# Reworking a nanobody against a protein tyrosine phosphatase

The surface this nanobody covered on its target, a protein tyrosine phosphatase, was a spread of helices and loops mixing acidic, basic and hydrophobic side chains. Every structure and outcome below came from a computational model, not an experiment.

Target: MDLDWPGCRNVRDVGGLPTADGRVVREGVLIRADSLQYLNADGIEAVRRSGVSRILDLRGDGEVAIAPTPFTGTPLAVRQSLADPADPDHGQATIVAACTWMLDKRPELFAAAVKAIADEQDGAVVVHCHGGKDRTGMIVALALSVAGVPEEEIVADYYLTQSRLAQWLEEQLAEEPEVAKHPEMIEFRDTRAESIVAILRHLDEKYGGPEAYLRHGGLTDEDLEKLRARLVA

Starting nanobody: EVQLQESGGGLVQAGGSLRLSCAASGSGFSIYASGWYRQAPGKQREVVAVITSRGRTNYVDSVKGRFTISRDNAKNTVYLQMNSLKPEDTAVYYCNVERYGGPPYQEWGKGTLVTVSS

Structure prediction before any mutation:
Amino acid sequence: MDLDWPGCRNVRDVGGLPTADGRVVREGVLIRADSLQYLNADGIEAVRRSGVSRILDLRGDGEVAIAPTPFTGTPLAVRQSLADPADPDHGQATIVAACTWMLDKRPELFAAAVKAIADEQDGAVVVHCHGGKDRTGMIVALALSVAGVPEEEIVADYYLTQSRLAQWLEEQLAEEPEVAKHPEMIEFRDTRAESIVAILRHLDEKYGGPEAYLRHGGLTDEDLEKLRARLVA
Amino acid sequence: EVQLQESGGGLVQAGGSLRLSCAASGSGFSIYASGWYRQAPGKQREVVAVITSRGRTNYVDSVKGRFTISRDNAKNTVYLQMNSLKPEDTAVYYCNVERYGGPPYQEWGKGTLVTVSS
């Protein structure tokens, strides 16, 4: 269900998604978003009215420094980067390669983000990165998989981002025409269902699936059961 | 793919100035954001100043008004002009480039030491 947060373009509650066993994901638990940096006063109030009790900012230190949000530095927002600046950097040419590198390099950081969703009891958890697409999409895919949401529904939810960001991406490309020519910028701006499918296949092939991946990253049986109980009605 | 080398560090008296330079080699410098970070002994590396590919800047509060980040994409270089230096600015200064608005990617220089004597 799309949420109207003035200043954002890619915000939705994942509640109402079906599980394979005939239940549904709860509303008011997990919200995915693009960067909150453009929220105005109406947007801040909209976040509060959504019952948000925790914001997981998945962006790196440099991104936050470039574009702090109205919540950066407040108790509501927690920085939960999915990469460590001390790691050797690799230039990955495709979105799938970049995402799978992140998953393989720091599974404990992904597990910590998912655990933060499970642990919050007071209200909705917002998970966001810059576009709300890939880093956010991976965290949401992992959480929905544990909740028992079928892969086809996870892929369809990921792909909703394509239409939500289309006009914004056209505007960004027009503002920076020289950047628009670079193949890397084109590759990382598109939303493709095939990307999340390939990422999920990587999790299956290398780790035995999203739940096994999260266990590899350090989640316990108790953590996973808490997550399921929180996400599923 | 981008390689970075800092220069311009050294010993300076409090109140003095230094200009750090970060020369990039390889392709793609102009599409990345860049920044200066610093690490004092026993502390974590912290952001000092950042600049987008388009030249928009931001600074940590402790250096605002004293430090200026700039870039010259034609020369593949990022600068940090440091004025009114204080002993607490003593650190190894690192430059980086990073992808803004996508999966993390960054490259770091080897660092240049700045020592501010009282």

Numbering is sequential along each chain, not by an antibody scheme. Initially, CDR1 lay near target Glu184, CDR2 touched target Ala65, Ile66 and Glu176, and CDR3 reached target His130, Arg135 and Phe188. Each round changed the parent sequence, meaning the best binder so far, and was compared with it.

## Round 1: asparagine 58 to leucine, arginine 99 to lysine

In this variant, the predicted interaction was weakened. In CDR2, Leu58 touched target Ile66 but could not replace asparagine's hydrogen bond to the target Ala65 backbone. In CDR3, Lys99 stayed positive yet lost the salt bridge to target Glu184. The binder shifted, and its Tyr32 also left that glutamate, so lost polar contacts were a plausible cause.

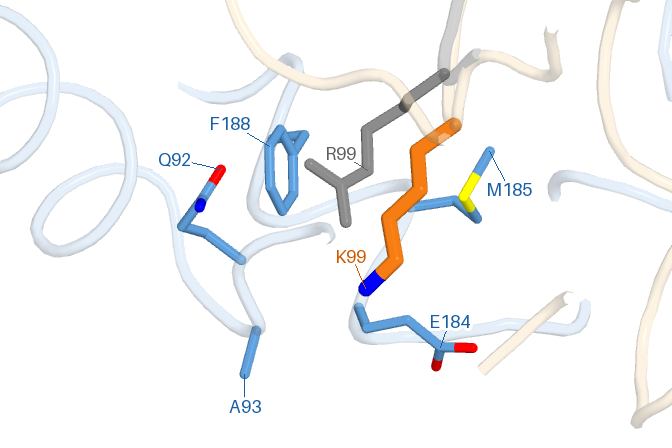
Arginine 99 (gray, old binder overlaid on the new pose) to lysine (orange), with target Glu184, Met185 and Phe188 (blue). These views use one predicted model apiece and draw its polar contacts as dashes; the text goes by what most predictions agree on, which may be fewer bonds.

## Round 2: valine 50 to leucine, glycine 101 to proline, glycine 102 to asparagine

Modelled binding fell far below the parent sequence's. Val50 in CDR2 had rested against target Ala65 and Ile66, while the CDR3 glycines hydrogen-bonded through their backbones to target Glu63 and Arg135. Proline restricts the backbone and lacks an amide hydrogen, which may have mattered, but no reliable complex emerged to inspect.

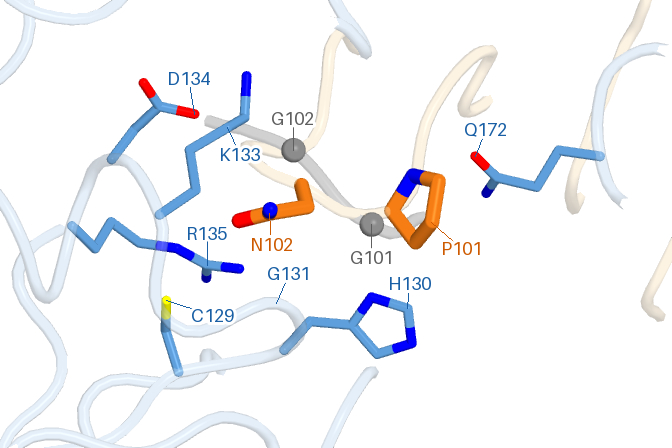
Glycine 101 to proline and glycine 102 to asparagine, with target His130 and Arg135.

## Round 3: arginine 54 to asparagine, asparagine 58 to isoleucine, proline 103 to valine

This complex was predicted to hold much less tightly. CDR2 gave up the side chains that had paired with target Glu176 and bonded to target Ala65. CDR3 lost a rigid ring seated against target Ile95, Ala98 and Phe188. The binder's placement became uncertain, leaving the cause unresolved.

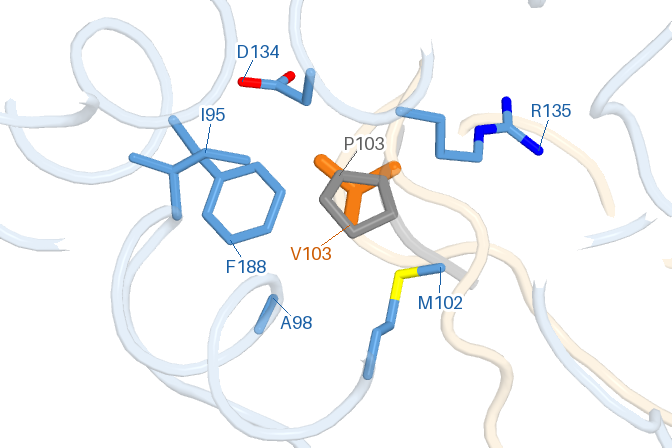
Proline 103 to valine, with target Ile95, Ala98 and Phe188.

## Round 4: isoleucine 31 to valine, arginine 56 to proline

The prediction for this pair: probable impairment. The shorter Val31 in CDR1 touched target Glu178 but no longer reached target Glu184 or Met185. Pro56 in CDR2 lost arginine's hydrogen bond to the target Ile66 backbone, and binder Arg99 lost its salt bridge.

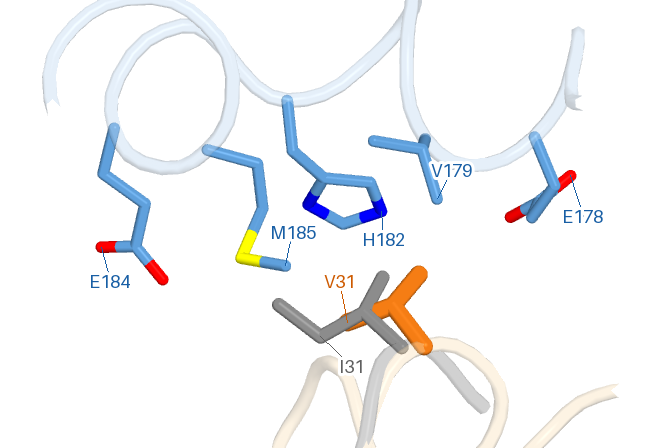
Isoleucine 31 to valine, with target Val179, His182 and Glu184.

## Round 5: valine 50 to glutamate, proline 104 to valine

This variant was expected to bind far more weakly, and it found no dependable position on the target. Glutamate may have been costly beside the target's nonpolar Ala65 and Ile66. Valine may also have loosened CDR3, where Pro104 had met target Ala83, Met102 and Arg135.

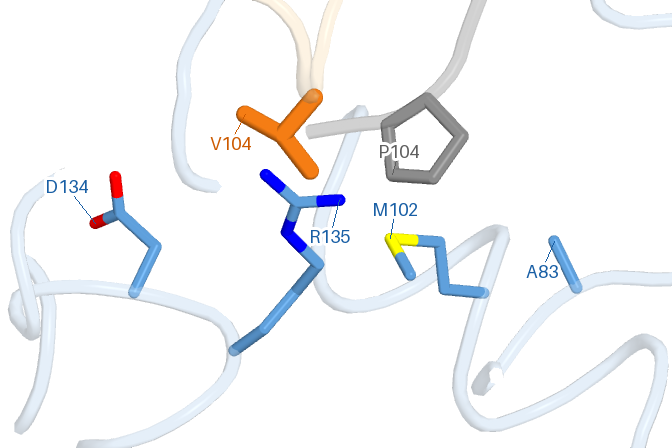
Proline 104 to valine, with target Ala83, Met102 and Arg135.

## Round 6: serine 53 to arginine, tyrosine 100 to methionine

The computed binding verdict: improved. Ser53 in CDR2 had only grazed target Glu176, whereas the longer, positive arginine formed a salt bridge with it and leaned on target Val179. Met100 in CDR3 stayed against target Glu63 and Ile66 but lost tyrosine's contacts with target Gln37 and His130. The new charge pair may have outweighed those losses. Both changes were carried forward.

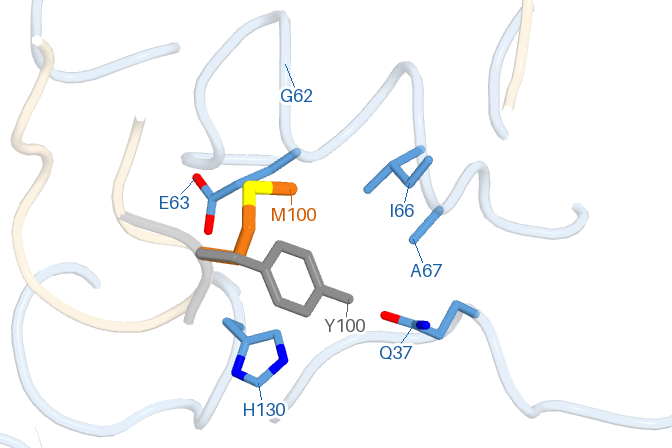
Tyrosine 100 to methionine, with target Gln37, Glu63, Ile66 and His130.

## Round 7: arginine 99 to proline, glycine 101 to tyrosine

Here the modelled interaction was greatly weakened. Proline could not reproduce arginine's salt bridge to target Glu184, and tyrosine replaced a flexible residue whose backbone had bonded to target Glu63. Without a trustworthy structure, the new contacts remained unknown.

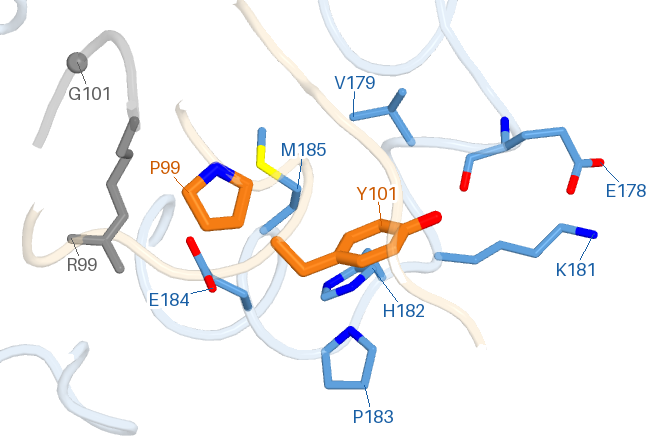
Arginine 99 to proline and glycine 101 to tyrosine, overlaid on the earlier pose, with target His182, Glu184 and Met185.

## Round 8: glycine 101 to leucine, proline 103 to arginine

Predicted binding badly underperformed the parent sequence's, with no convincing arrangement of the complex. Binder Pro103 had fitted against target Ala98, Asp134 and Phe188. A long, charged arginine may have suited that spot poorly, though this round could not separate the changes.

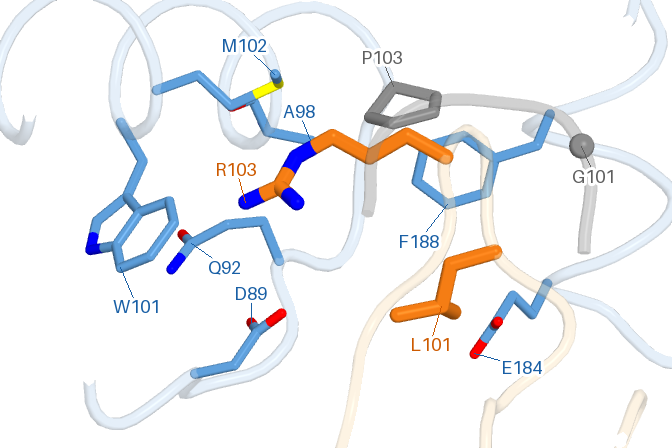
Glycine 101 to leucine and proline 103 to arginine, overlaid on the earlier pose, with target Ala98 and Phe188.

## Round 9: arginine 53 to lysine, arginine 54 to methionine

The modelled complex bound less tightly. Binder Lys53 kept the contacts with target Glu176 and Val179. Neutral Met54 still touched target Glu176 but lost arginine's salt bridges to it and to Glu175, suggesting that this acidic patch favored positive charge.

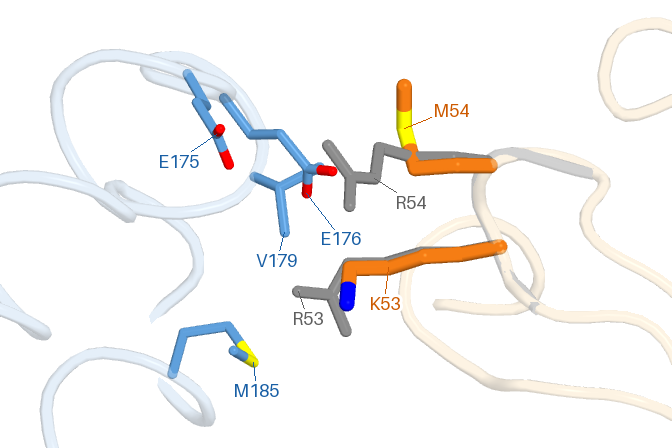
Arginine 53 to lysine and arginine 54 to methionine, with target Glu175 and Glu176.

## Round 10: alanine 33 to leucine, glutamine 106 to arginine

The prediction here: probable improvement. Ala33 in CDR1 had made no lasting contact, while leucine's extra carbons reached target Gly62 and Ile66. In CDR3, Gln106 had merely brushed the target, while arginine lay against target Pro85 and hydrogen-bonded to the neighboring Asp84 backbone. Either gain could have helped, and both changes joined the parent sequence.

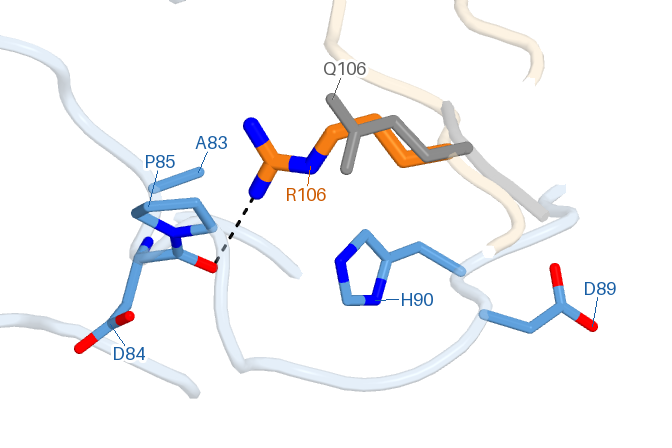
Glutamine 106 to arginine, with target Asp84 and Pro85.

## Round 11: arginine 99 to tryptophan, arginine 106 to isoleucine

Weaker binding was expected of this variant. Binder Trp99 covered target Met185 and Phe188 but offered no charge to target Glu184. Binder Ile106 lost the bond to target Asp84 and only skimmed that loop. Hydrophobic bulk apparently did not repay the lost polar contacts.

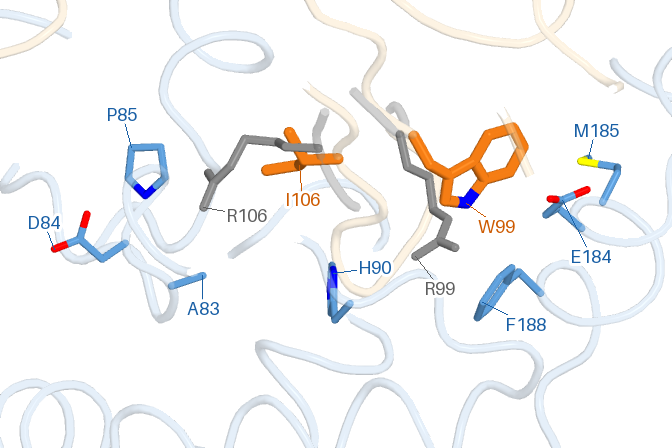
Arginine 99 to tryptophan and arginine 106 to isoleucine, with target Asp84, Glu184 and Phe188.

## Round 12: arginine 99 to proline, proline 104 to asparagine

The modelled binding verdict: much worsened. Binder Pro99 lost hold of target Glu184 and Phe188, and Asn104 made only glancing contacts where proline had met target Ala83 and Met102. The binder moved and shed CDR1 contacts too, perhaps because relocating a proline reshaped CDR3.

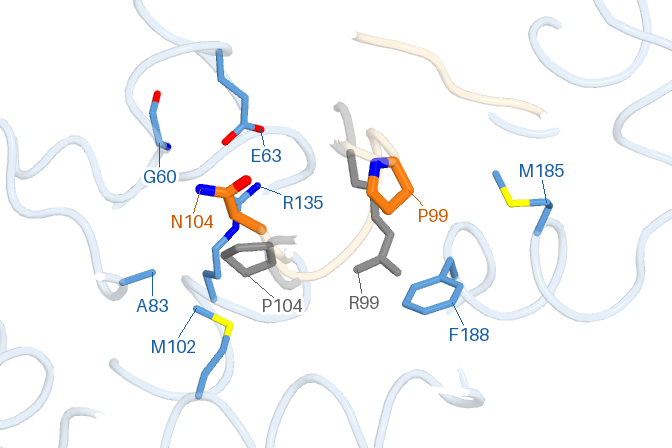
Arginine 99 to proline and proline 104 to asparagine, with target Ala83, Met102 and Phe188.

## Round 13: glycine 28 to leucine, threonine 52 to serine, glycine 101 to leucine

In this variant, the predicted interaction was strengthened. The binder shifted, and Leu101 traded glycine's backbone bond to target Glu63 for a largely hydrophobic seat among target Trp168, Leu169, Met185 and Arg189. In CDR1, Leu28 covered target Glu178, Val179 and His182, where glycine had hardly reached. Ser52 in CDR2 stayed against target Ile66.

All three changes were kept. The added packing was a likely reason for the gain, though neither leucine was tested alone. Leu101 had also appeared in round 8, which made Arg103 the stronger suspect there, albeit in a different parent sequence.

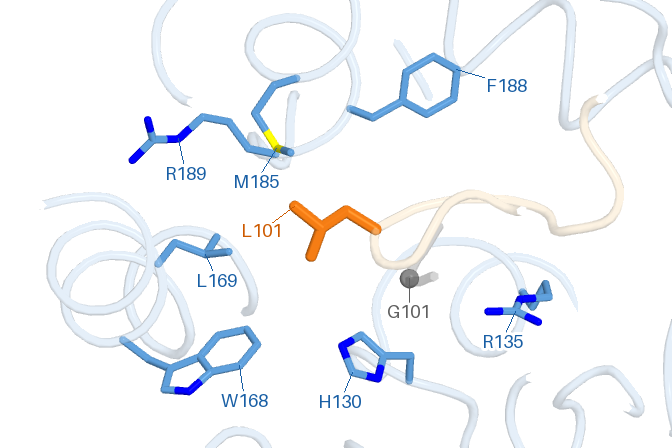
Glycine 101 to leucine, with target Trp168, Leu169, Met185 and Arg189.

## Round 14: serine 27 to alanine, isoleucine 51 to leucine, tyrosine 105 to aspartate

Computed binding trailed the parent sequence's. Ala27 in CDR1 lacked the hydroxyl that had bonded to target His182, while CDR2 position 51 had little contact to lose. In CDR3, Tyr105 had lain across target Gly60, Ala83, Asp84 and Pro85. Aspartate instead hydrogen-bonded to target His90, Gly91 and Gln92, which apparently did not compensate.

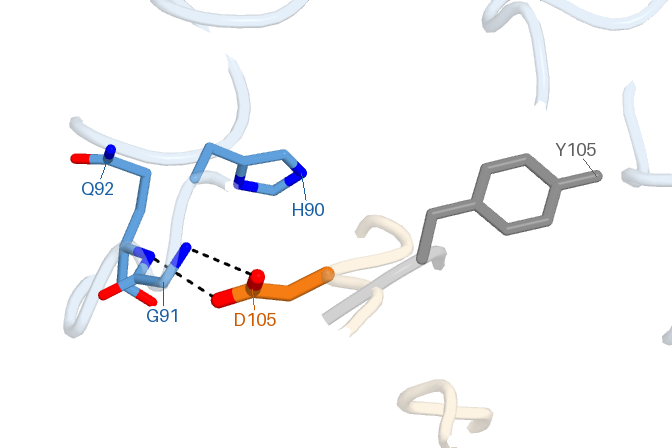
Tyrosine 105 to aspartate, the old binder overlaid on the new pose, with target His90, Gly91 and Gln92.

## Round 15: leucine 33 to valine, proline 104 to asparagine

This complex was predicted to bind far less tightly. The binder's shorter Val33 fell away from target Gly62, Glu63 and Ile66, and Asn104 replaced proline's packing against target Arg135 with faint contacts. CDR1 also lost contacts with target His182 and Glu184, suggesting that the disruption spread.

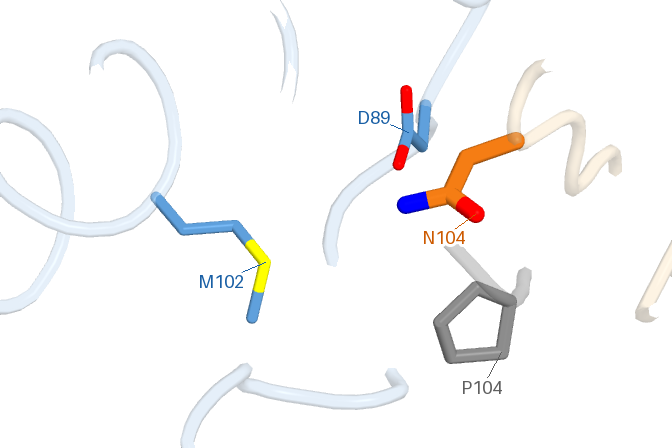
Proline 104 to asparagine, the old binder overlaid on the new pose, with target Asp89 and Met102.

## Round 16: isoleucine 31 to tyrosine, arginine 54 to tryptophan, tyrosine 105 to lysine

Much weaker binding was expected here. Binder Tyr31 left target His182 and Glu184 for Glu178 and Met185. Binder Trp54 lost arginine's salt bridge to target Glu176 and hydrogen bond to target Gln172. Binder Lys105 touched target His90 and Gly91 without recovering tyrosine's broad footprint. Any of these could have contributed.

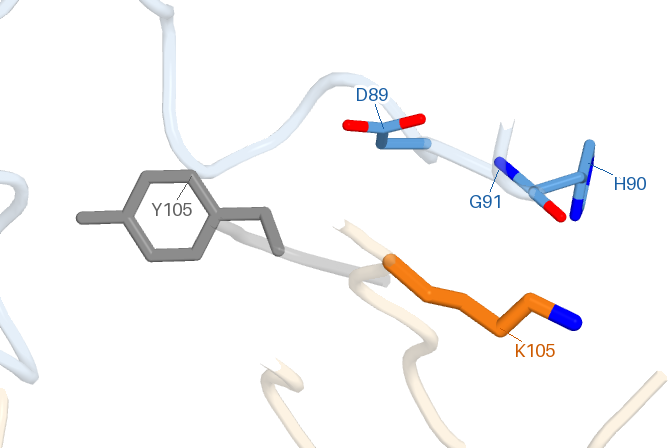
Tyrosine 105 to lysine, the old binder overlaid on the new pose, with target Asp89, His90 and Gly91.

## Round 17: serine 52 to glutamate, asparagine 58 to methionine

The predicted binding verdict: sharply worsened. Both new side chains still touched target Ile66, but Met58 lost the hydrogen bond to target Ala65, and binder Val47 and Val50 slipped off that alanine. Charge beside a nonpolar patch may have added a penalty, as the contacts alone hardly explained so large a drop.

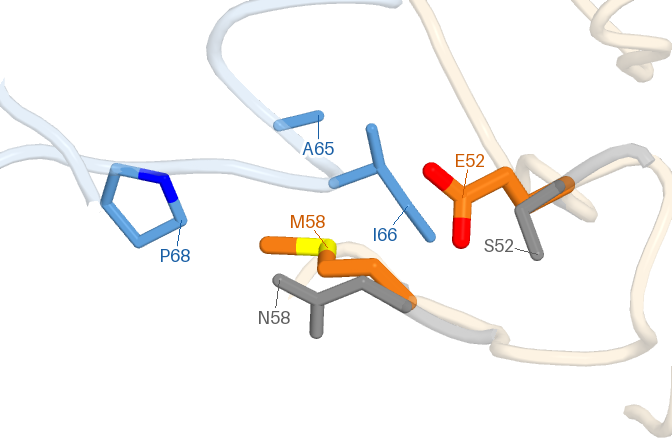
Serine 52 to glutamate and asparagine 58 to methionine, with target Ala65, Ile66 and Pro68.

## What this target wants from a binder

The best design came from round 13, with predicted binding far better than the start's. It carried Leu28, Leu33, Ser52, Arg53, Met100, Leu101 and Arg106.

Final nanobody: EVQLQESGGGLVQAGGSLRLSCAASGSLFSIYLSGWYRQAPGKQREVVAVISRRGRTNYVDSVKGRFTISRDNAKNTVYLQMNSLKPEDTAVYYCNVERMLGPPYREWGKGTLVTVSS

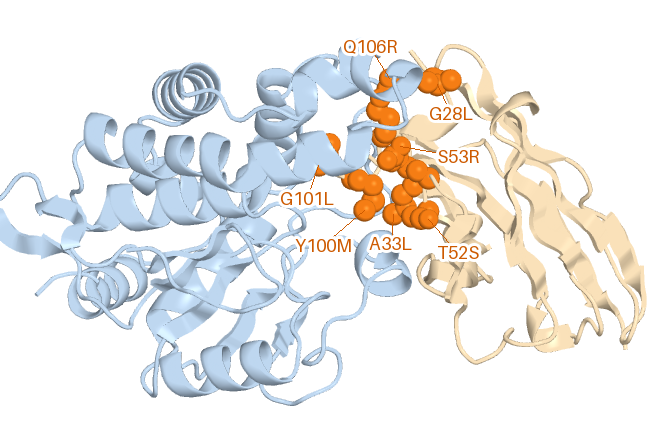
The final complex, with the target pale blue, the binder pale orange and the changed side chains as orange spheres.

Changes always came in groups, so preferences at single positions are inferences. The predictions favored positive side chains facing the target's acids: binder Arg53 and Arg54 at target Glu176, and binder Arg99 and Arg106 at target Glu184. They favored leucine's hydrophobic reach at binder positions 28, 33 and 101, against target Val179, Ile66 and Trp168 respectively. They also favored keeping the binder's Ile31, rigid Pro103 and Pro104, aromatic Tyr105, and hydrogen-bonding Tyr32 and Asn58.

The predictions argued against acidic residues at binder positions 50 and 52, against adding or removing prolines in CDR3, and against trading a salt bridge or side-chain hydrogen bond for hydrophobic bulk at binder positions 54, 58 and 99.